# Designing a nanobody against a bacterial single-stranded DNA-binding protein

The target is a bacterial single-stranded DNA-binding protein, which coats exposed DNA during replication and repair. The site comprised a strand hairpin, the loop at its tip and a neighbouring helix, with an acidic tail nearby.

Target sequence: MLNKVFLIGRLGADPEVRYTPDGLMVVNFNMATDEVRKDKNGEKIQRTEWHRIVTFGKLAEICANYLVKGKLVYIEGRIQSRSWKDDEGNKRSVTEIIATDMKMLDAKGQGKAPAETEPPVVPEIESLPEDDVPF

Starting nanobody: EVQLVESGGGLVQAGGFLRLSCELRGSTSSLNIMAWFRQAPGKEREFVAGMGRYPLYAEFVKGRFTISRDNAKSTVYLQMSSLKPEDTAIYFCARLKPFYVLRRAEDYDYWGRGTQVTVSS

The predicted pose of the binder on its target:
């Protein structure tokens, strides 16, 4: 069985730093990936996809110390989904990328904000709506 | 009842150094996430350094301050060197609940009363 993700994209905001009860560093950030497609008329359109990145331990320390909003990074990791019920009993889920490697790709940290400046606001334990999605 | 007791503040000349201590009393936890914040007159409290198993520093203090801990004494230290007049502030020790955001002052559940650090020109 294989679960691998490879992403190159930019941070939407500075990373958030947290610790587990054992004192393990956990660093979260959202990163955007842009894709240019052509529509049926041959015109270019740009689509931005947001990814929730979670890092632990040594990798988290590196991310916390070196990453800022707009930084271009390579991320390698695996997909993990979490589910819970909110205060109203509704089922919620979130999909995260558990990073195993990160490389900084900017020459001097001259990052630009993604075309879409912010992802939807999602609490750490909250998920996307459970409406019907085509797939 | 959890209490945080800071000590080691004082007056120093620019370029000098100080070591602040923060003793945690009344905690039954085996590991506590501790941080230092500072507040200059008329300014908001700002993150300086924090420590779980590993330290993290604010950018303005990297290379000048070192946070460390002595678990046997339940004490966290802030070694400050190359002090500048703009480092003048009340320095607070604080404890963070797990999974809360280290740099966010509102996320801390216990605070010390603070210790004054004054750096003269």
């Amino acid at each position: 069985m294989l679960n691998k993700v490879f992403l190159i994209g930019r941070l939407g905001a500075d990373p958030e730093v947290r610790y587990t009860p054992d004192g393990l560093m956990v660093v979260n950030f959202n990163m955007a990936t842009d894709e240019v497609r052509k529509d049926k008329n041959g015109e270019k359109i740009q689509r931005t996809e947001w990814h929730r990145i979670v890092t632990f331990g040594k990798l988290a320390e590196i991310c916390a110390n070196y990453l800022v909003k707009g930084k271009l990074v390579y991320i390698e990791g695996r997909i993990q989904s979490r589910s819970w019920k909110d205060d109203e009993g509704n089922k919620r889920s979130v999909t995260e990328i558990i990073a195993t490697d990160m490389k900084m790709l900017d020459a001097k940290g001259q990052g630009k904000a993604p075309a879409e400046t912010e992802p939807p606001v999602v609490p750490e334990i909250e998920s996307l709506p459970e409406d019907d999605v085509p797939f | 009842e959890v209490q945080l007791v800071e000590s080691g503040g004082g007056l120093v000349q620019a370029g000098g150094f100080l070591r602040l201590s923060c003793e945690l009393r009344g905690s039954t936890s085996s590991l506590n996430i501790m941080a230092w914040f500072r507040q200059a007159p008329g300014k908001e409290r700002e993150f300086v350094a924090g420590m779980g198993r590993y330290p993290l520093y604010a950018e303005f203090v990297k290379g000048r301050f070192t946070i460390s801990r002595d678990n046997a004494k339940s004490t966290v230290y802030l070694q400050m060197s190359s002090l500048k007049p703009e480092d003048t502030a009340i320095y607070f020790c604080a404890r963070l609940k797990p999974f809360y955001v280290l740099r966010r002052a509102e996320d801390y559940d216990y605070w010390g009363r603070g210790t004054q650090v004054t750096v003269s020109s």

Residues are numbered sequentially along each chain, without an antibody numbering scheme. All structures and binding effects here were predicted by computer, and none was measured. Each candidate was built on the working design, meaning the best one so far, and compared with it.

## The hairpin and the loops around it

Let's talk about R53V+F99L. It was predicted to hurt binding. In CDR2, Arg53 had hydrogen-bonded to and packed against the target's Asp22 and Gly23, whereas valine only grazed Tyr19 and Gly23. The nanobody's Lys62 also lost a hydrogen bond to the target's Asn65. In CDR3, Leu99 kept phenylalanine's backbone bonds to Arg18 and Tyr19 and its packing on Thr20 and Pro21, so position 53 was the likelier cause.

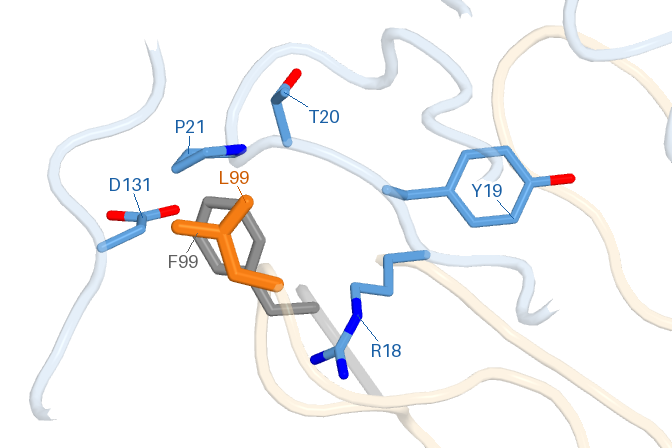
F99L beside target Arg18 to Pro21, with the old side chain gray, the new one orange and target residues blue. The close-ups each come from a single predicted structure, whose polar contacts are dashed; the text follows the consensus of the predictions, so the two can differ.

Against the target, the G52Y+L56V variant was predicted to perform far worse than the working design. No reliable bound structure emerged. CDR2's Gly52 had sat just off the target's Tyr19 and Gly23, where a ring may not fit, while valine could have shortened Leu56's reach to Val17 and Ala64.

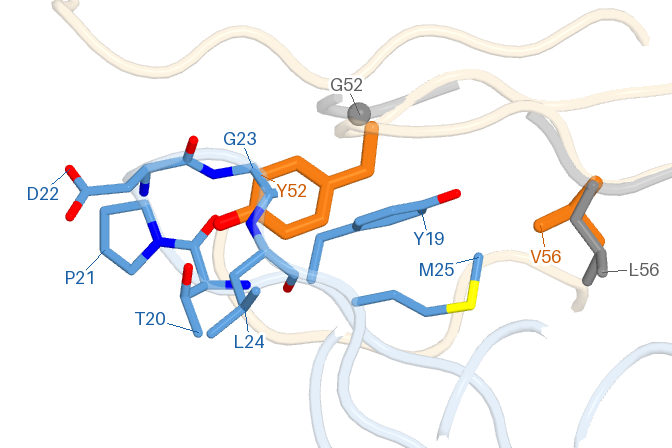
G52Y+L56V overlaid on the earlier pose, near target Tyr19 to Met25.

The S30D+F99R variant probably bound far worse, by prediction. Its placement was uncertain. CDR1's Ser30 had made no steady contact, which cast suspicion on Arg99, a positive charge introduced near the target's Arg18 in place of a ring that packed on Pro21.

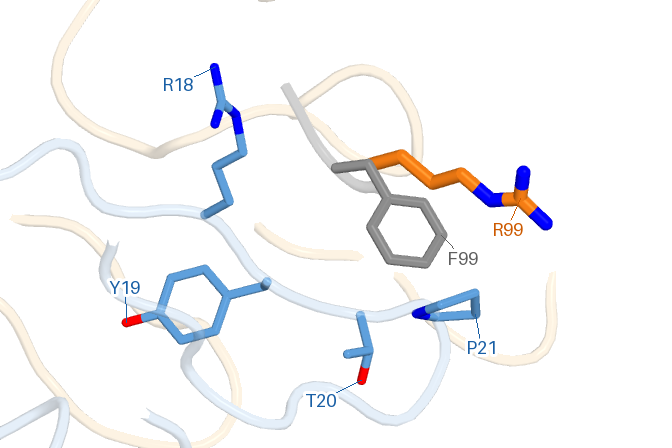
F99R overlaid on the earlier pose, beside target Arg18 to Pro21.

G50L+F99E: a far worse predicted binder. The model could not dock it convincingly. Leucine may have crowded the space between CDR2's Gly50 and the target's Tyr19, and glutamate was a poor chemical match for Pro21.

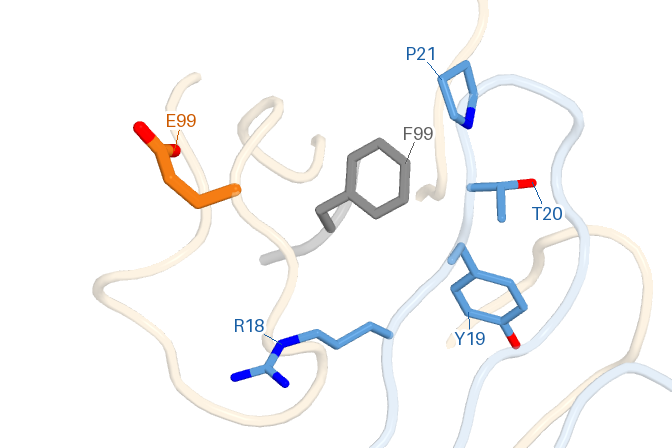
F99E overlaid on the earlier pose, beside target Arg18 to Pro21.

For the L31M+F99Y variant, expected binding was stronger than the working design's. In CDR1, Leu31 had packed on the target's Asp22, and flexible methionine reached Gly23 as well. Tyr99 kept phenylalanine's contacts and added packing on Ser127 in the target's tail. Either could have helped, and both were carried forward in the new working design.

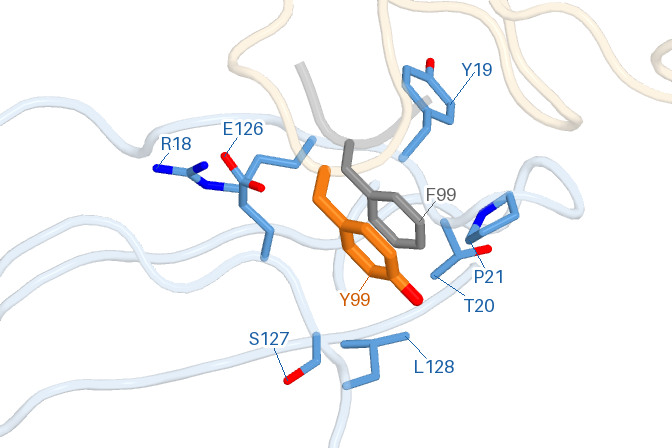
F99Y with target Arg18 to Pro21 and Glu126 to Leu128.

Let's look at G50L+Y99F. It was predicted to hurt binding badly, leaving no dependable pose. Phe99 had been accommodated in the starting design, so the more plausible problem was leucine's bulk near the target's Tyr19.

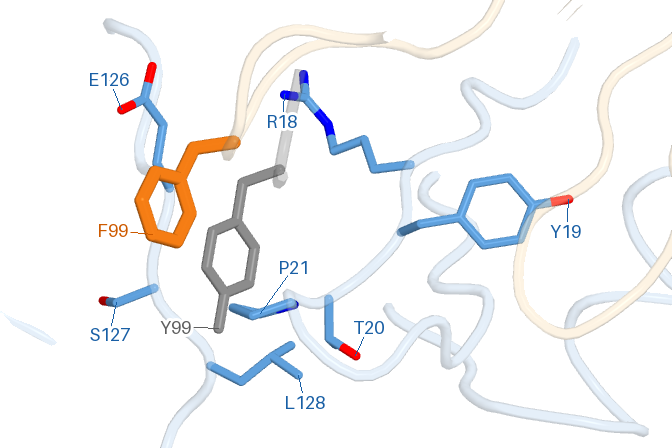
Y99F overlaid on the earlier pose, with target Arg18 to Pro21 and Glu126 to Leu128.

Against the target, R53K+Y99F performed on par with the working design in the prediction, and was not kept. Lys53 retained the backbone bond and packing with the target's Gly23 but lost Leu24. Phe99 held the same hairpin contacts and touched Leu128 instead of Ser127, suggesting that tyrosine's hydroxyl was dispensable.

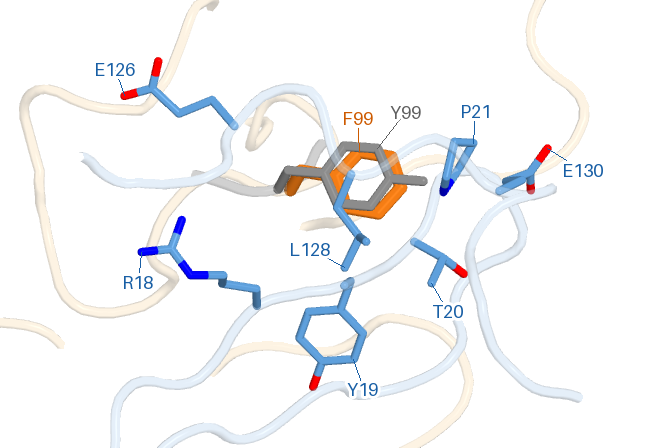
Y99F with target Arg18 to Pro21, Glu126, Leu128 and Glu130.

The M31N+G52R variant probably bound far worse, as modelled. It had no clear binding position. Asparagine offered less nonpolar surface than Met31 had laid on the target's Asp22 and Gly23, and arginine put a long, charged side chain where Gly52 had approached Tyr19.

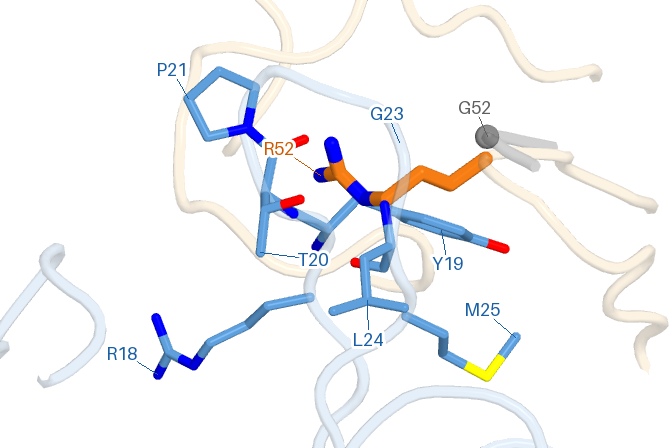
G52R overlaid on the earlier pose, near target Arg18 to Pro21 and Gly23 to Met25.

R53K+L102F: a much weaker predicted binder. Its pose was unreliable. Lys53 had been tolerated alongside Phe99, which pointed toward position 102 in CDR3. Leu102 had bonded backbone to backbone with the target's Val17 and packed on Val17 and Tyr19, and a rigid ring may have disturbed that fit.

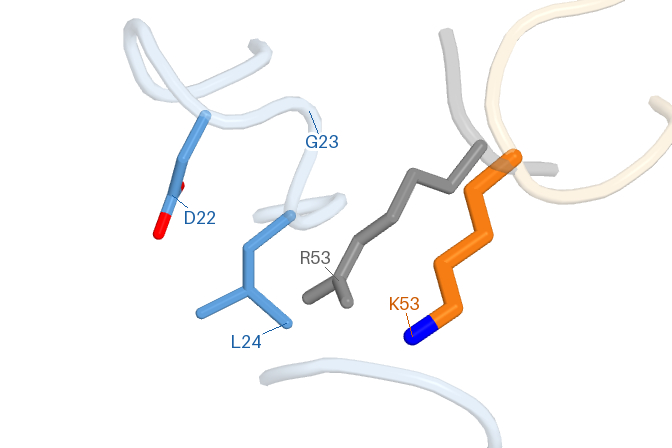
R53K beside target Asp22, Gly23 and Leu24.

For I33L+P98L, expected binding was far weaker than the working design's. No convincing complex formed in the model. CDR1's Ile33 had packed on the target's Tyr19, and CDR3's Pro98 on Pro21. Both replacements were hydrophobic, so altered shape or the loss of proline's rigidity may have mattered.

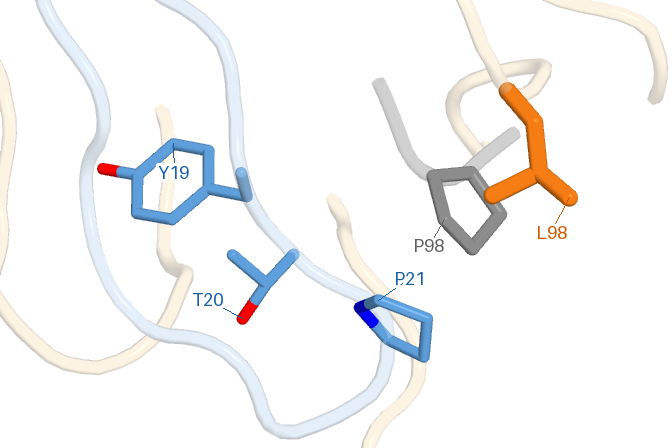
P98L overlaid on the earlier pose, beside target Tyr19, Thr20 and Pro21.

## The helix face and the hairpin edge

Let's talk about Y54W+P55F. It left predicted binding about unchanged and was not adopted. In CDR2, Tyr54 had packed on the target's Met25 and Gly57. Tryptophan kept those and the backbone bond to Tyr19, and spread onto Gly23, Leu24, Lys58 and Glu61. Where Pro55 had hardly touched the target, Phe55's backbone bonded to Glu61 and Asn65. The nanobody's Gly52, Leu56 and Tyr57 also gained contacts, while Lys62 lost a bond to Asn65. The contacts did not explain why this broader interface brought no gain.

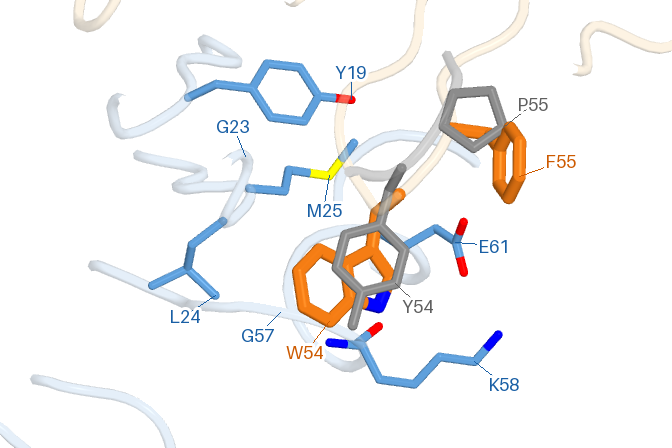
Y54W+P55F with target Tyr19, Gly23 to Met25, Gly57, Lys58 and Glu61.

Against the target, R53K+Y99V was predicted to perform far worse than the working design. It could not be placed with confidence. Since R53K+Y99F had held level, the difference lay with valine, which was probably too short to cover the target's Thr20 and Pro21.

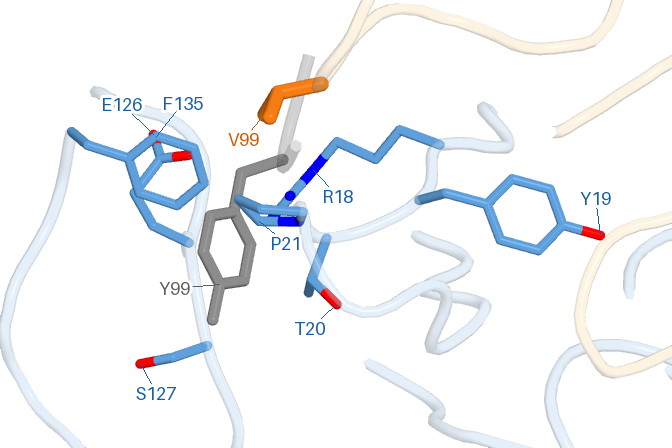
Y99V with target Arg18 to Pro21, Glu126, Ser127 and Phe135.

The M31I+L56K variant probably bound far worse, going by the model. Its docking was uncertain. Lysine brought a charge to the nonpolar target patch of Val17 and Ala64, and branched isoleucine may not have followed Met31's path over Asp22 and Gly23.

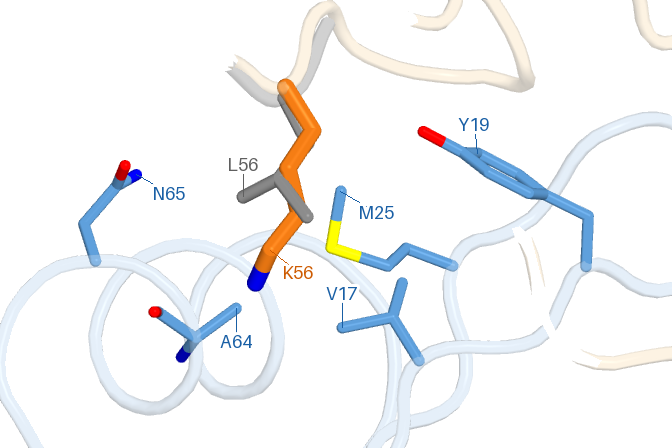
L56K overlaid on the earlier pose, near target Val17, Tyr19, Met25, Ala64 and Asn65.

P55F+Y100R: a better predicted binder. Phe55's backbone again bonded to the target's Glu61 and Asn65, making use of an amide hydrogen that proline lacks. The nanobody's Gly52 gained a backbone bond to Tyr19, Tyr54 reached Lys58 and Leu56 reached Asn65, though Lys62 lost a bond to Asn65. In CDR3, Tyr100 had bonded to and packed on the target's Glu126, whereas arginine only brushed it and the hairpin. Its charge may have suited the acidic tail, but neither change was tested alone. This became the working design.

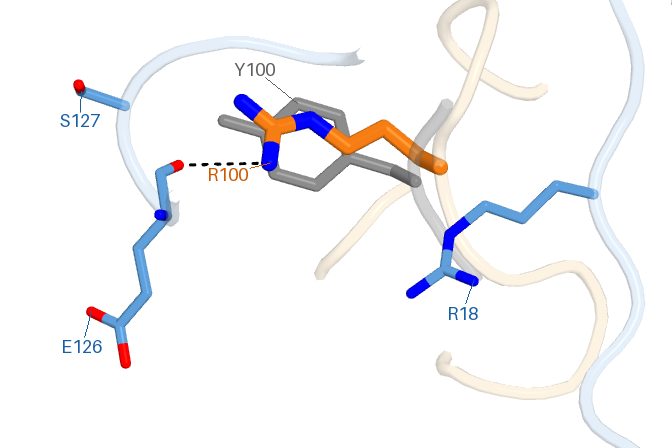
Y100R with target Arg18, Glu126 and Ser127.

## CDR3 and CDR2 around the target's Val17 and Tyr19

For Y99S+R100I, expected binding was far weaker than the working design's. No trustworthy pose was found. Serine removed the ring that had packed on the target's Thr20, Pro21 and, in this design, Glu130. Arg100 had made only glancing contact, though losing its charge could also have contributed.

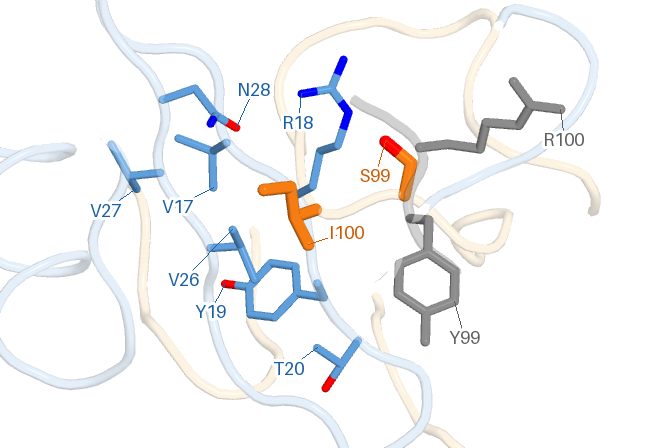
Y99S+R100I overlaid on the earlier pose, near target Val17 to Thr20 and Val26 to Asn28.

Let's turn to L56D+R100Y. It was predicted to hurt binding severely, with no settled pose. Tyr100 had been accommodated in earlier designs, so aspartate was the stronger suspect. It put a short, charged group where Leu56 had packed on the target's Val17, Ala64 and Asn65.

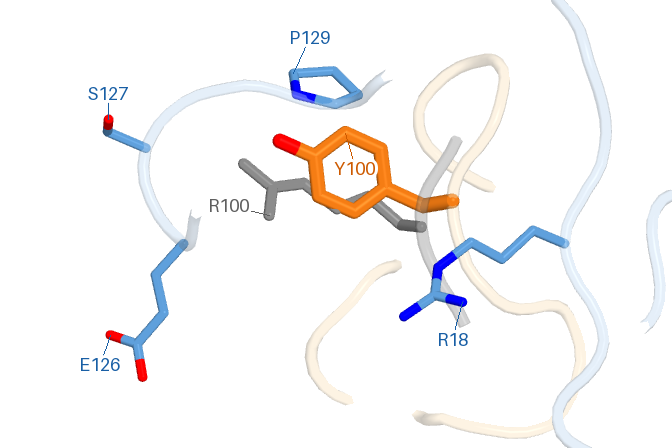
R100Y overlaid on the earlier pose, with target Arg18, Glu126, Ser127 and Pro129.

Against the target, R100Y+L102F performed far worse than the working design in the prediction. Its bound position was unclear. Phe102 had now fared badly with different partner changes, strengthening the inference that the target's Val17 and Tyr19 suited leucine's shape better.

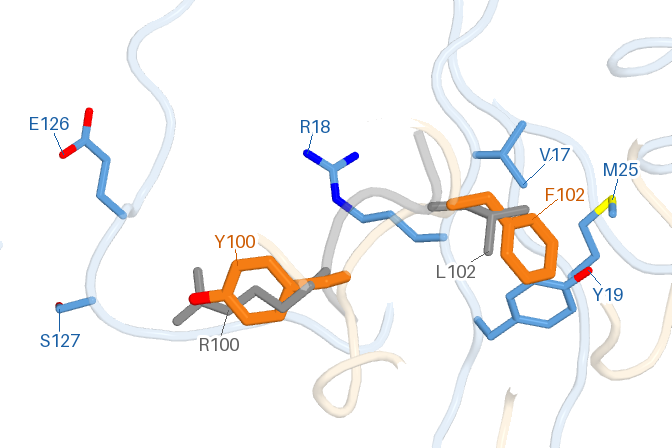
R100Y+L102F overlaid on the earlier pose, near target Val17 to Tyr19, Met25, Glu126 and Ser127.

The G52L+Y54N variant probably bound far worse, by prediction. It too lacked a credible pose. Leucine may have crowded Gly52's backbone bond to the target's Tyr19, and asparagine was unlikely to cover Leu24, Met25, Gly57, Lys58 and Glu61 as Tyr54 had.

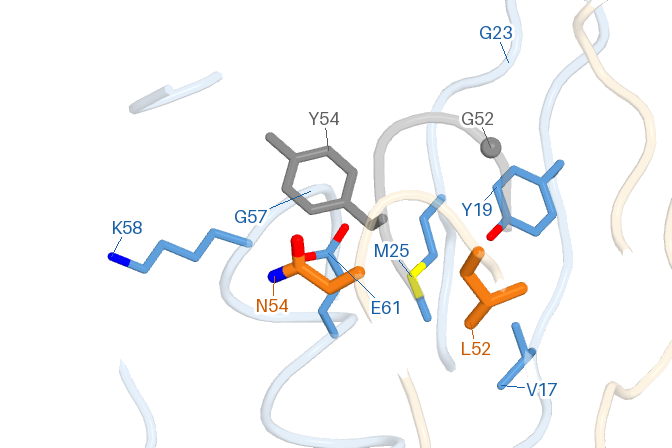
G52L+Y54N with target Val17, Tyr19, Gly23, Met25, Gly57, Lys58 and Glu61.

## What this target wants from a binder

The best design overall was L31M+P55F+F99Y+Y100R, which had a confidently modelled interface and was predicted to bind better than the starting nanobody.

Final sequence: EVQLVESGGGLVQAGGFLRLSCELRGSTSSMNIMAWFRQAPGKEREFVAGMGRYFLYAEFVKGRFTISRDNAKSTVYLQMSSLKPEDTAIYFCARLKPYRVLRRAEDYDYWGRGTQVTVSS

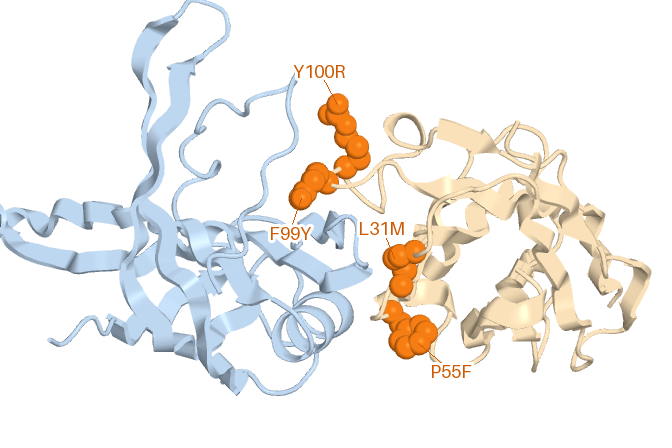
The final complex, with the target pale blue, the nanobody pale orange and side chains that differ from the start as orange spheres.

The predictions favored a CDR3 that paired its backbone with the target's Val17 to Tyr19, with an aromatic residue at 99 over Thr20 and Pro21, and leucine at 102. In the final model, the nanobody's Arg103 also bonded to Pro15's backbone and Arg104 formed a salt bridge with Glu16, though neither was varied.

Around the hairpin, they favored keeping Ile33 and Pro98, with Met31 and a long, basic residue at 53 near the target's Asp22 and Gly23. Toward the helix, they favored an aromatic residue at 54, leucine at 56 and a backbone at 55 able to bond to Glu61 and Asn65, with Phe55 paying off when paired with Arg100.

The predictions argued against bulk at Gly50 or Gly52, charge at 56, small or charged residues at 99, and phenylalanine at 102. Because the changes came in pairs, most of these preferences remained inferences.